# Designing a minibinder against monooxygenase YcnE

The target is YcnE, a monooxygenase from Bacillaceae. The site in question lies near the end of the chain shown, where a helix runs into a loop of mixed nonpolar and charged residues.

Target sequence: MLVLHAFFKVDPNQREEYLGHARQVMEGSKAEEGCNSYHLYEDTLVPNAFVMVEEWKDAAALEYHFGTAHYKAFKEATVGMVVEPPQLVKYEVARKI

Starting binder, 89 residues: SKEEEEEEEEEESVEELRRRLKQLLRLLKRFVDPIDDNSPYKKLMQRLLKNFEEIRDNAENGGKSSRRELLIAIRIIKQELVILYDLMT

The predicted pose of the binder on its target:
């Protein structure tokens, strides 16, 4: 099982457009067989600082996700809406306790 | 598309396009800065940055060629950002 945290600092002037694209990628991602969960959260102390918290069955499921049309569309639409490069952190989970 | 680019040109001033280009260049620098200094790819990206900074600085308000150059630069930088994002995943 893999857990992925993707951190985005979004340009305040593009917040609503970013959130629109984020909702679309979440909808597509939740429909993937390999997706256990997919959520977007915002830091309550830092406006426009977001994290996508994702759980994937395995590495193959995550690789499949990166090849999907909905992921590629999200990436292409939002890559210029951040003020710094996104930070992606992957955790390999031996078991969920 | 070419039609979408023409619509952006009609809706945005040269000053607004320069601001967008400036923001995207800062972002691209943040992607490129951590790359190993000996990388031929880093050297390529640094030349690209310099070329687009010159386009930004040379642009004139209301000039059609300046507007077209800014729009092309913005599109190319967005394409490069997608490539750099792919290298992160």
């Amino acid at each position: 099982m893999l857990v992925l945290h993707a951190f985005f600092k979004v340009d305040p002037n593009q917040r609503e457009e970013y959130l629109g694209h984020a909702r679309q990628v979440m909808e597509g991602s939740k429909a993937e067989e390999g997706c256990n969960s997919y959520h977007l959260y915002e830091d309550t102390l830092v406006p426009n600082a977001f994290v996508m918290v994702e759980e994937w069955k395995d590495a193959a499921a995550l690789e499949y996700h990166f090849g999907t049309a909905h992921y590629k569309a999200f990436k292409e639409a939002t890559v210029g809406m951040v003020v710094e490069p996104p930070q992606l952190v992957k955790y390999e989970v031996a078991r969920k306790i | 598309s070419k039609e979408e680019e023409e619509e952006e040109e009609e809706e945005e001033s040269v000053e607004e396009l320069r601001r967008r280009l400036k923001q995207l260049l800062r972002l691209l620098k943040r992607f490129v800065d951590p790359i190993d200094d000996n990388s031929p790819y880093k050297k390529l990206m640094q030349r690209l940055l310099k070329n687009f900074e010159e386009i930004r600085d040379n642009a004139e308000n209301g000039g059609k060629s300046s507007r077209r150059e800014l729009l092309i630069a913005i599109r190319i930088i967005k394409q490069e950002l997608v490539i750099l994002y792919d290298l992160m995943t």

The binder meets this site with its second and fourth helices. Each variant makes a few swaps in the binder and is compared with the baseline, the best design so far. All structures and binding outcomes here are a model's predictions, not measurements.

## L27D + F31L

Binder Leu27, in helix 2, rests on target Val82 and Glu84, while binder Phe31 covers target Pro85. What happens with an acid at 27 and a smaller hydrophobe at 31?

Prediction: Binding is sharply reduced, and the model cannot place the binder reliably. Aspartate probably suits neither a valine surface nor a neighbouring glutamate, though losing the ring may also matter.

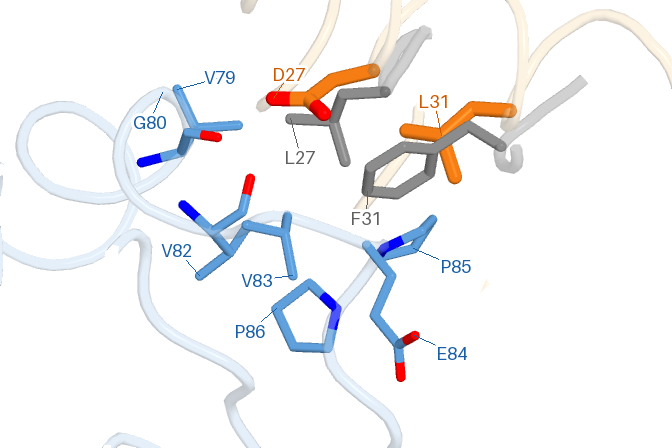
L27D + F31L near target Val82, Glu84 and Pro85, with old side chains gray, new ones orange and target residues blue. Each close-up shows one of several predicted models, with close polar atoms joined by dashes; the text goes by what most predictions agree on, which may be fewer bonds.

## L27M + V82I

Binder Leu27 lies on target Val82 and Glu84. The binder's own Val82, in helix 4, touches target Lys75, Glu76 and Val79. How do two conservative swaps fare?

Prediction: Predicted affinity falls steeply, with no dependable docking. Both side chains remain nonpolar, so shape may matter at one or both positions.

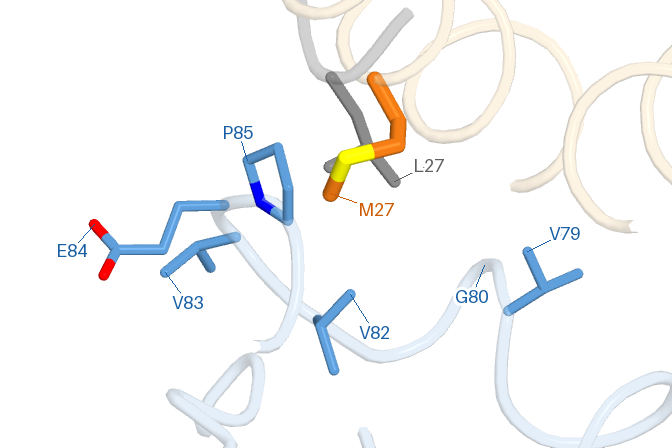
L27M beside target Val82 and Glu84.

## Q23F + L24I + F31W

In helix 2, binder Gln23 hydrogen-bonds to the backbone of target Val82, with Leu24 against target Gly80 and Phe31 against target Pro85. What does more hydrophobic bulk do?

Prediction: The variant underperforms in silico. Phe23 meets target Val82 and Val83, Ile24 stays on Gly80, and Trp31 spreads over Val79, Pro85 and Pro86. The wider contact does not pay, perhaps because of the lost hydrogen bond or a strained fit.

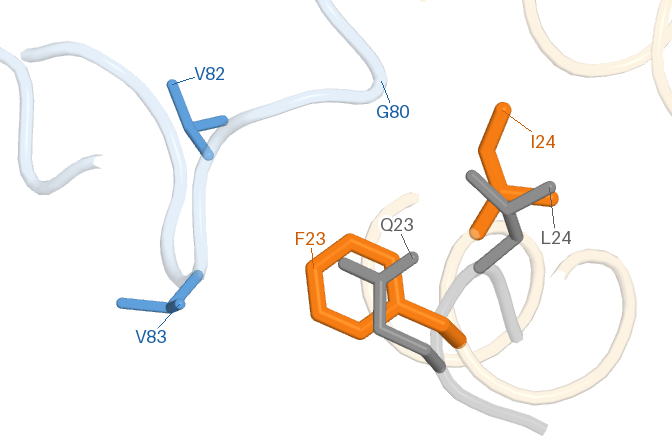
Q23F + L24I near target Gly80, Val82 and Val83.

## Q23D + F31L + D86P

Binder Gln23 bonds to the target backbone, Phe31 covers target Pro85, and Asp86 in helix 4 forms a salt bridge with target Lys75. What follows from changing all three?

Prediction: Binding is less likely, by the model, and the arrangement is uncertain. Proline cannot make the salt bridge and tends to disrupt helices, but the other swaps may contribute.

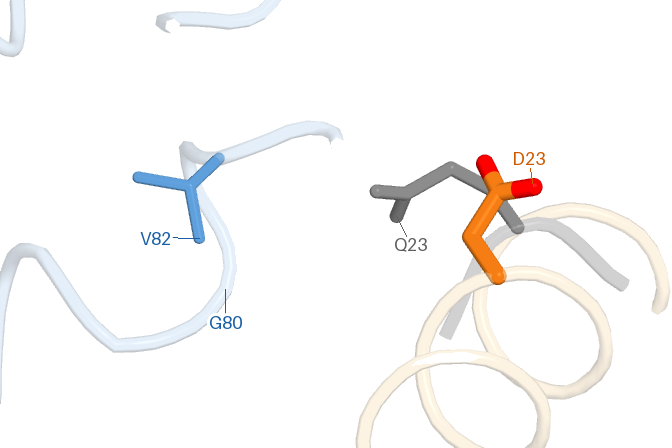
Q23D near target Gly80 and Val82.

## V82A + D86F

Binder Val82 sits against target Lys75, Glu76 and Val79, and binder Asp86 pairs with that same lysine. What if one shrinks and the other turns aromatic?

Prediction: Predicted binding is greatly reduced, and no convincing complex emerges. Giving up both packing and charge pairing plausibly loosens helix 4's hold.

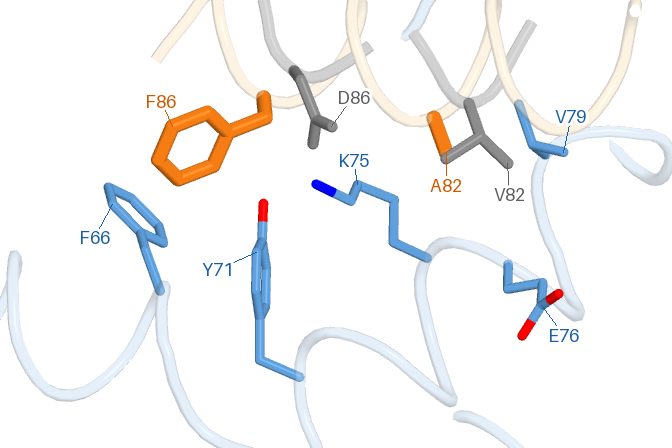
V82A + D86F beside target Lys75, Glu76 and Val79.

## Q23L + R30Y + L81I

Binder Gln23 bonds to the backbone of target Val82. Binder Arg30 lies along target Glu84 and Pro85, forming a salt bridge with the former, and binder Leu81 touches target Val79. How does a less polar face behave?

Prediction: Predicted affinity falls, and the binder's position is in doubt. Lost polar bonds or isoleucine's branching could be responsible.

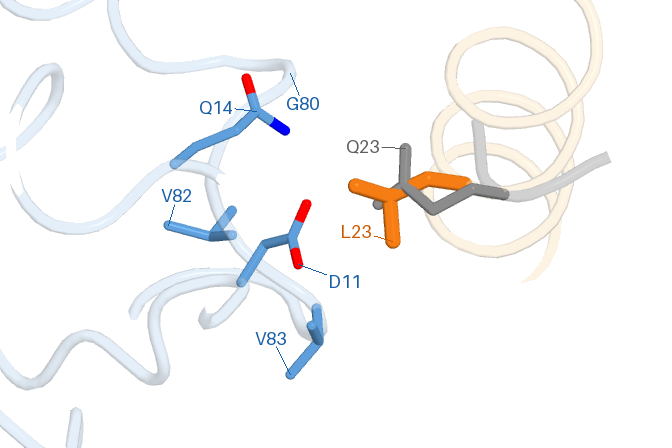
Q23L near target Asp11, Gly80 and Val82.

## K78R + Y85D + D86P

In helix 4, binder Lys78 grazes target Val79, Tyr85 nestles against target Lys75, Val79 and Pro86, and Asp86 pairs with Lys75. What do arginine, aspartate and proline do here?

Prediction: The variant underperforms badly in silico, without a trustworthy binding geometry. Removing the ring and putting proline in the helix are likelier causes than the mild swap at 78.

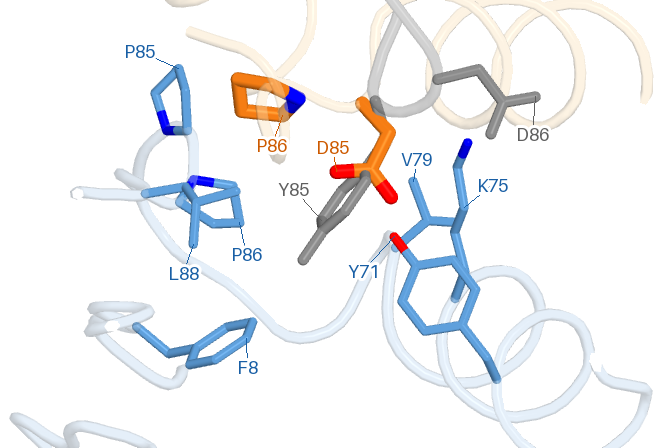
Y85D + D86P near target Lys75, Val79 and Pro86.

## E8K + Y85W + T89Q

Binder Glu8, in helix 1, has no lasting target contact. Binder Tyr85 touches target Lys75, Val79 and Pro86, and the terminal Thr89 brushes target Tyr71 and Leu88. What comes of a charge reversal and two larger side chains?

Prediction: Predicted binding is improved, and this becomes the baseline. Trp85 keeps tyrosine's partners, adds target Phe8 and Phe74, and hydrogen-bonds to Tyr71. Gln89 lies against target Phe66 and Tyr71, bonding to Tyr71 and, through its backbone, to Lys90. Binder Lys8 makes no steady contact, and Gln23 loses its backbone bond. Reaching the target's aromatic patch probably explains the gain, though no swap is isolated.

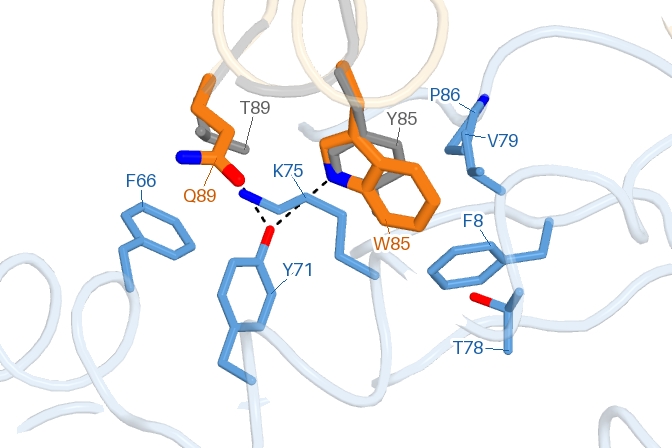
Y85W + T89Q among target Phe8, Phe66, Tyr71 and Lys75.

## K2T + L27V

Binder Lys2, in helix 1, only skims target Glu76, whereas Leu27 rests on target Val82 and Glu84. What do shorter side chains do?

Prediction: The design is less likely to bind, by the model. Thr2 has no stable partner, and Val27 touches target Val82 and Val83 but no longer Glu84. Valine's shorter reach or weaker liking for helices may be the cost.

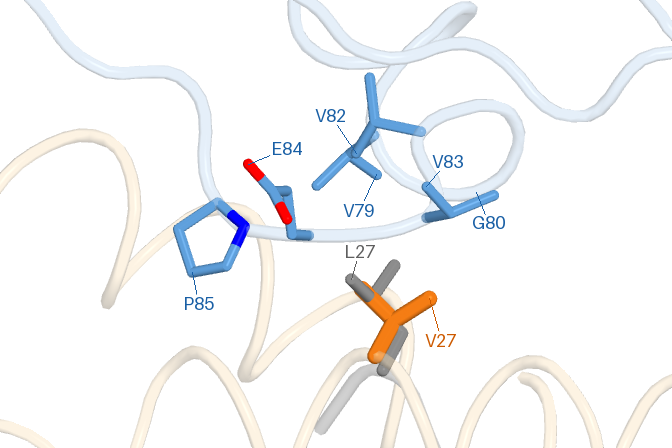
L27V beside target Val82, Val83 and Glu84.

## K2N + R30L

Binder Lys2 skims target Glu76. Binder Arg30 lies along target Glu84 and Pro85, with a salt bridge to Glu84 and now a hydrogen bond to the Val83 backbone. What happens without these positive charges?

Prediction: Predicted binding is essentially unchanged, and the baseline stays. Asn2 makes no steady contact. Leu30 gives up both polar bonds but still covers target Glu84 and Pro85, suggesting that packing is what matters most here.

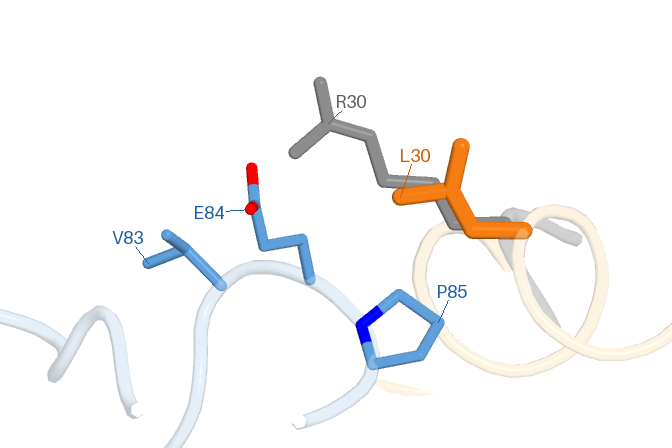
R30L beside target Val83, Glu84 and Pro85.

## K2N + R30H

Binder Lys2, near target Glu76, again becomes asparagine. How does histidine compare with binder Arg30 along target Val83, Glu84 and Pro85?

Prediction: Predicted affinity falls. Asn2 again has no partner, and His30 retains only target Pro85. Since the previous variant shares K2N, the difference points to position 30, probably to the lost packing on Glu84.

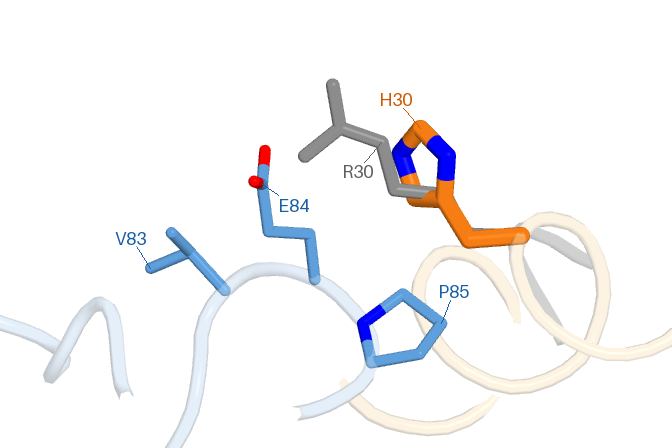
R30H beside target Val83, Glu84 and Pro85.

## R30K + K78L

Binder Arg30 spans target Val83, Glu84 and Pro85, and binder Lys78 grazes target Val79. What about lysine at 30 and leucine at 78?

Prediction: This variant outperforms the baseline in silico and replaces it. Lys30 keeps the packing and the bond to the target's Val83 backbone, without the salt bridge. Leu78 only brushes target Val79 and Gly80. It may suit that nonpolar edge, but the contacts do not clearly explain the gain.

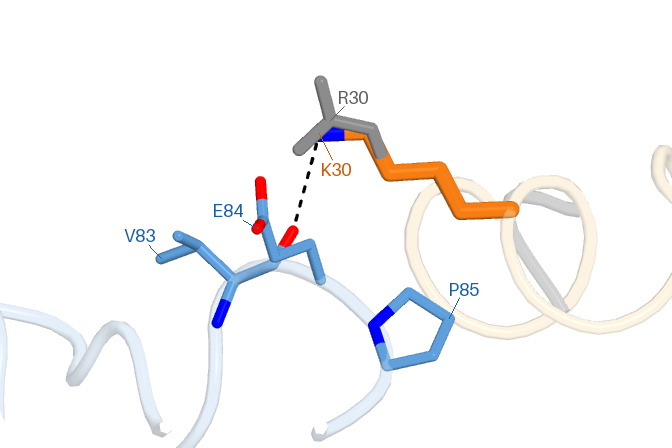
R30K beside target Val83, Glu84 and Pro85.

## R19A + L81M

Binder Arg19, in helix 2, has no regular target partner, and Leu81 touches target Val79. What do alanine and methionine bring?

Prediction: Predicted affinity rises, and both swaps enter the baseline. Ala19 stays clear of the target, and Met81 still touches Val79. Elsewhere, binder Phe31 gains target Val79 and Gln89 bonds to target Lys75, while Asp86 stops packing on that lysine but keeps its salt bridge. A small resettling of the helices may be responsible, through either swap.

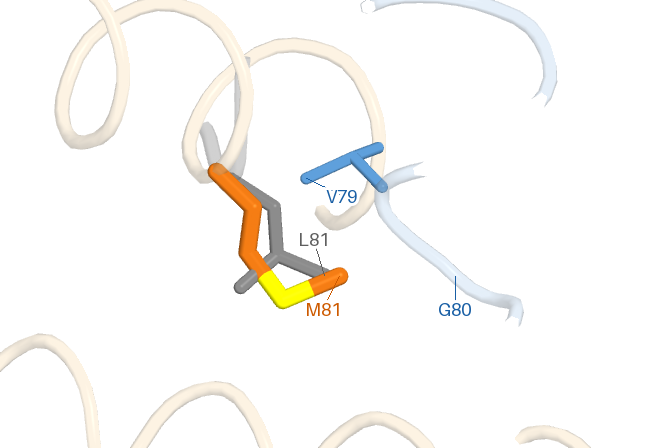
L81M near target Val79 and Gly80.

## K8R + Q23E + L27M

In this baseline, binder Lys8 forms a salt bridge with target Glu17, Gln23 hydrogen-bonds to target Asp11, and Leu27 rests on target Val82 and Glu84. How do close chemical relatives perform?

Prediction: The design is far less likely to bind, by the model. Arg8 and Glu23 lose their partners, and Gln89 loses its bond to target Lys75, although Met27 extends across target Val82 to Pro85. Repulsion between binder Glu23 and target Asp11 is plausible, and L27M also appeared in an earlier large drop.

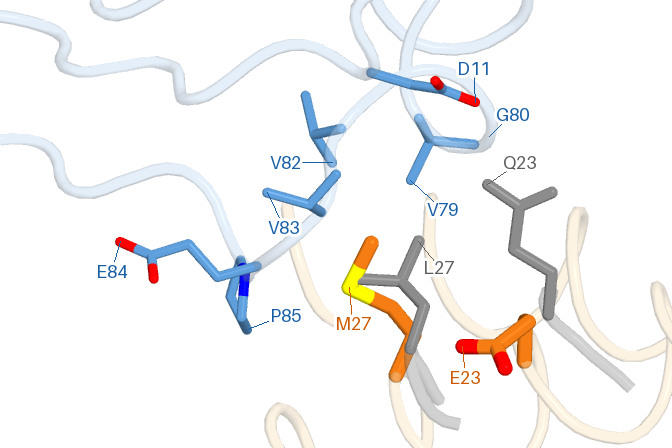
L27M + Q23E near target Asp11, Val82 and Glu84.

## V82Y + M88S

Binder Val82 sits on target Glu76 and Val79, and Met88, late in helix 4, brushes target Pro86. What if the first grows and the second shrinks?

Prediction: Predicted binding is reduced. Tyr82 touches target Lys75 and Glu76 but leaves Val79, and Ser88 has no stable contact. Binder Phe31 and Met81 also lose Val79, and Phe31 loses Pro86. The bulky ring may prop the helices away from the target.

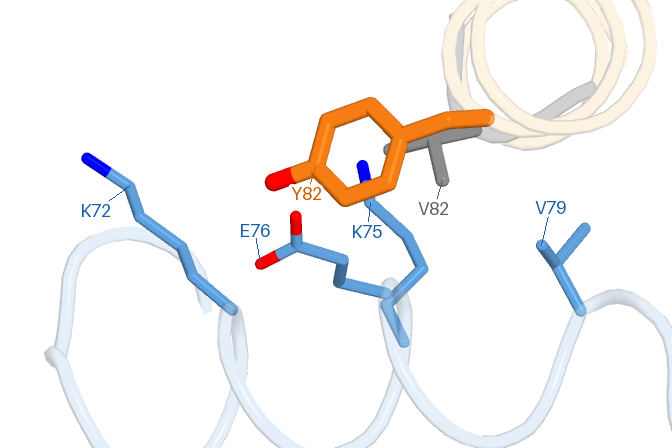
V82Y beside target Lys75, Glu76 and Val79.

## N38G + M88L

Binder Asn38 sits in a loop without steady target contact, and Met88 brushes target Pro86. What do glycine and leucine change?

Prediction: Predicted affinity holds level, so neither swap is kept. Gly38 remains unengaged and Leu88 settles onto target Pro86. However, Met81 leaves target Val79 and Gln89 loses its bond to target Lys75, so gains and losses may cancel.

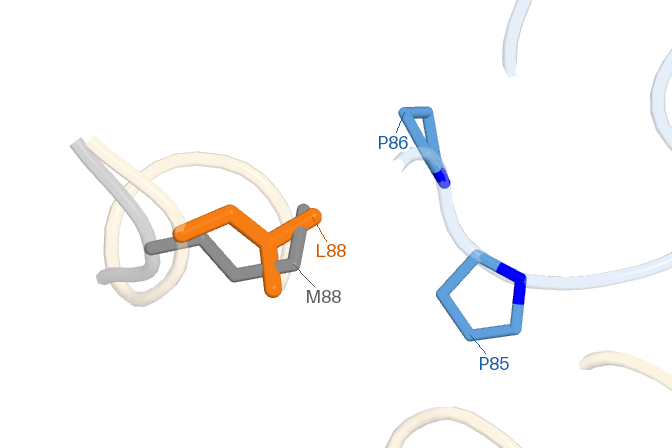
M88L near target Pro85 and Pro86.

## Q23R + E53R

Binder Gln23 hydrogen-bonds to target Asp11, while Glu53 in helix 3 has no target partner. What does arginine do at each?

Prediction: The variant performs about like the baseline in silico and is not adopted. Arg23 forms a salt bridge with target Asp11 and bonds to the Gly80 backbone, while Arg53 makes no lasting contact. The cost of taking charges out of water may offset the new bonds.

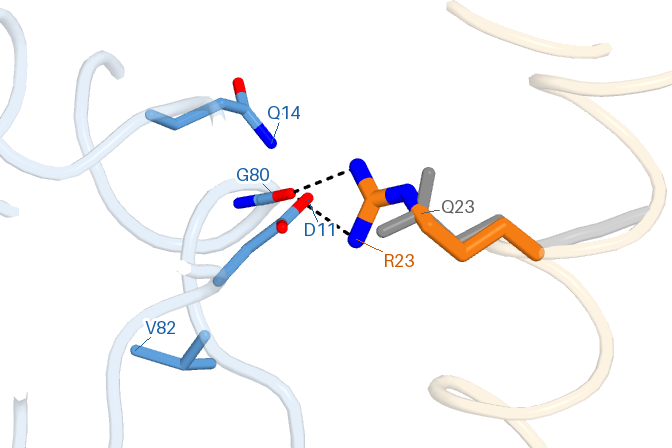
Q23R near target Asp11 and Gly80.

## E5I + E16Q + Q23R

Binder Glu5 and Glu16, in helices 1 and 2, have no steady target contacts, and Gln23 bonds to target Asp11. How does arginine at 23 fare with these two acids removed?

Prediction: Predicted binding is again about unchanged, and the baseline stands. Ile5 and Gln16 stay off the target, and Arg23 repeats its bonds to target Asp11 and Gly80. In both settings, arginine seems tolerated without being an advantage.

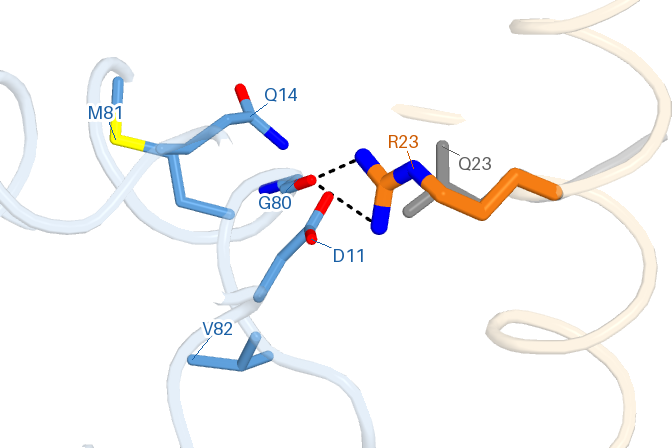
Q23R with target Asp11, Gln14 and Gly80.

## The final design

The best design carries E8K + R19A + R30K + K78L + L81M + Y85W + T89Q. It far outperforms the start in silico, and its interface is modelled with confidence.

Final sequence: SKEEEEEKEEEESVEELRARLKQLLRLLKKFVDPIDDNSPYKKLMQRLLKNFEEIRDNAENGGKSSRRELLIAIRIILQEMVILWDLMQ

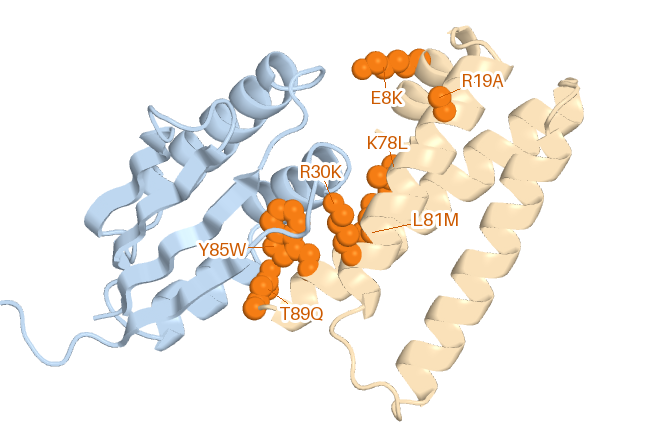
The final complex, with the target pale blue, the binder pale orange and side chains that differ from the start as orange spheres.

## What this target wants

The predictions favor a large aromatic at binder position 85, where tryptophan reaches target Phe8 and Phe74 and bonds to Tyr71. Beside it, they favor glutamine at 89 for hydrogen bonds and retain aspartate at 86 opposite target Lys75. Binder Phe31, Met81 and the compact Val82 close around target Val79.

Along the target's loop, leucine is preferred at binder position 27. Position 30 needs a side chain that lies along target Glu84 and Pro85, as lysine does, and the salt bridge appears optional. At the edges, binder Lys8 pairs with target Glu17, and either glutamine or arginine at 23 suits target Asp11.

The predictions disfavor variants with acids at binder positions 23, 27 or 85, proline at 86, histidine at 30, or any tested replacement of Leu27, Phe31 or Val82. Most of these swaps came with others, so the individual warnings are tentative. Added contacts alone do not guarantee better predicted binding.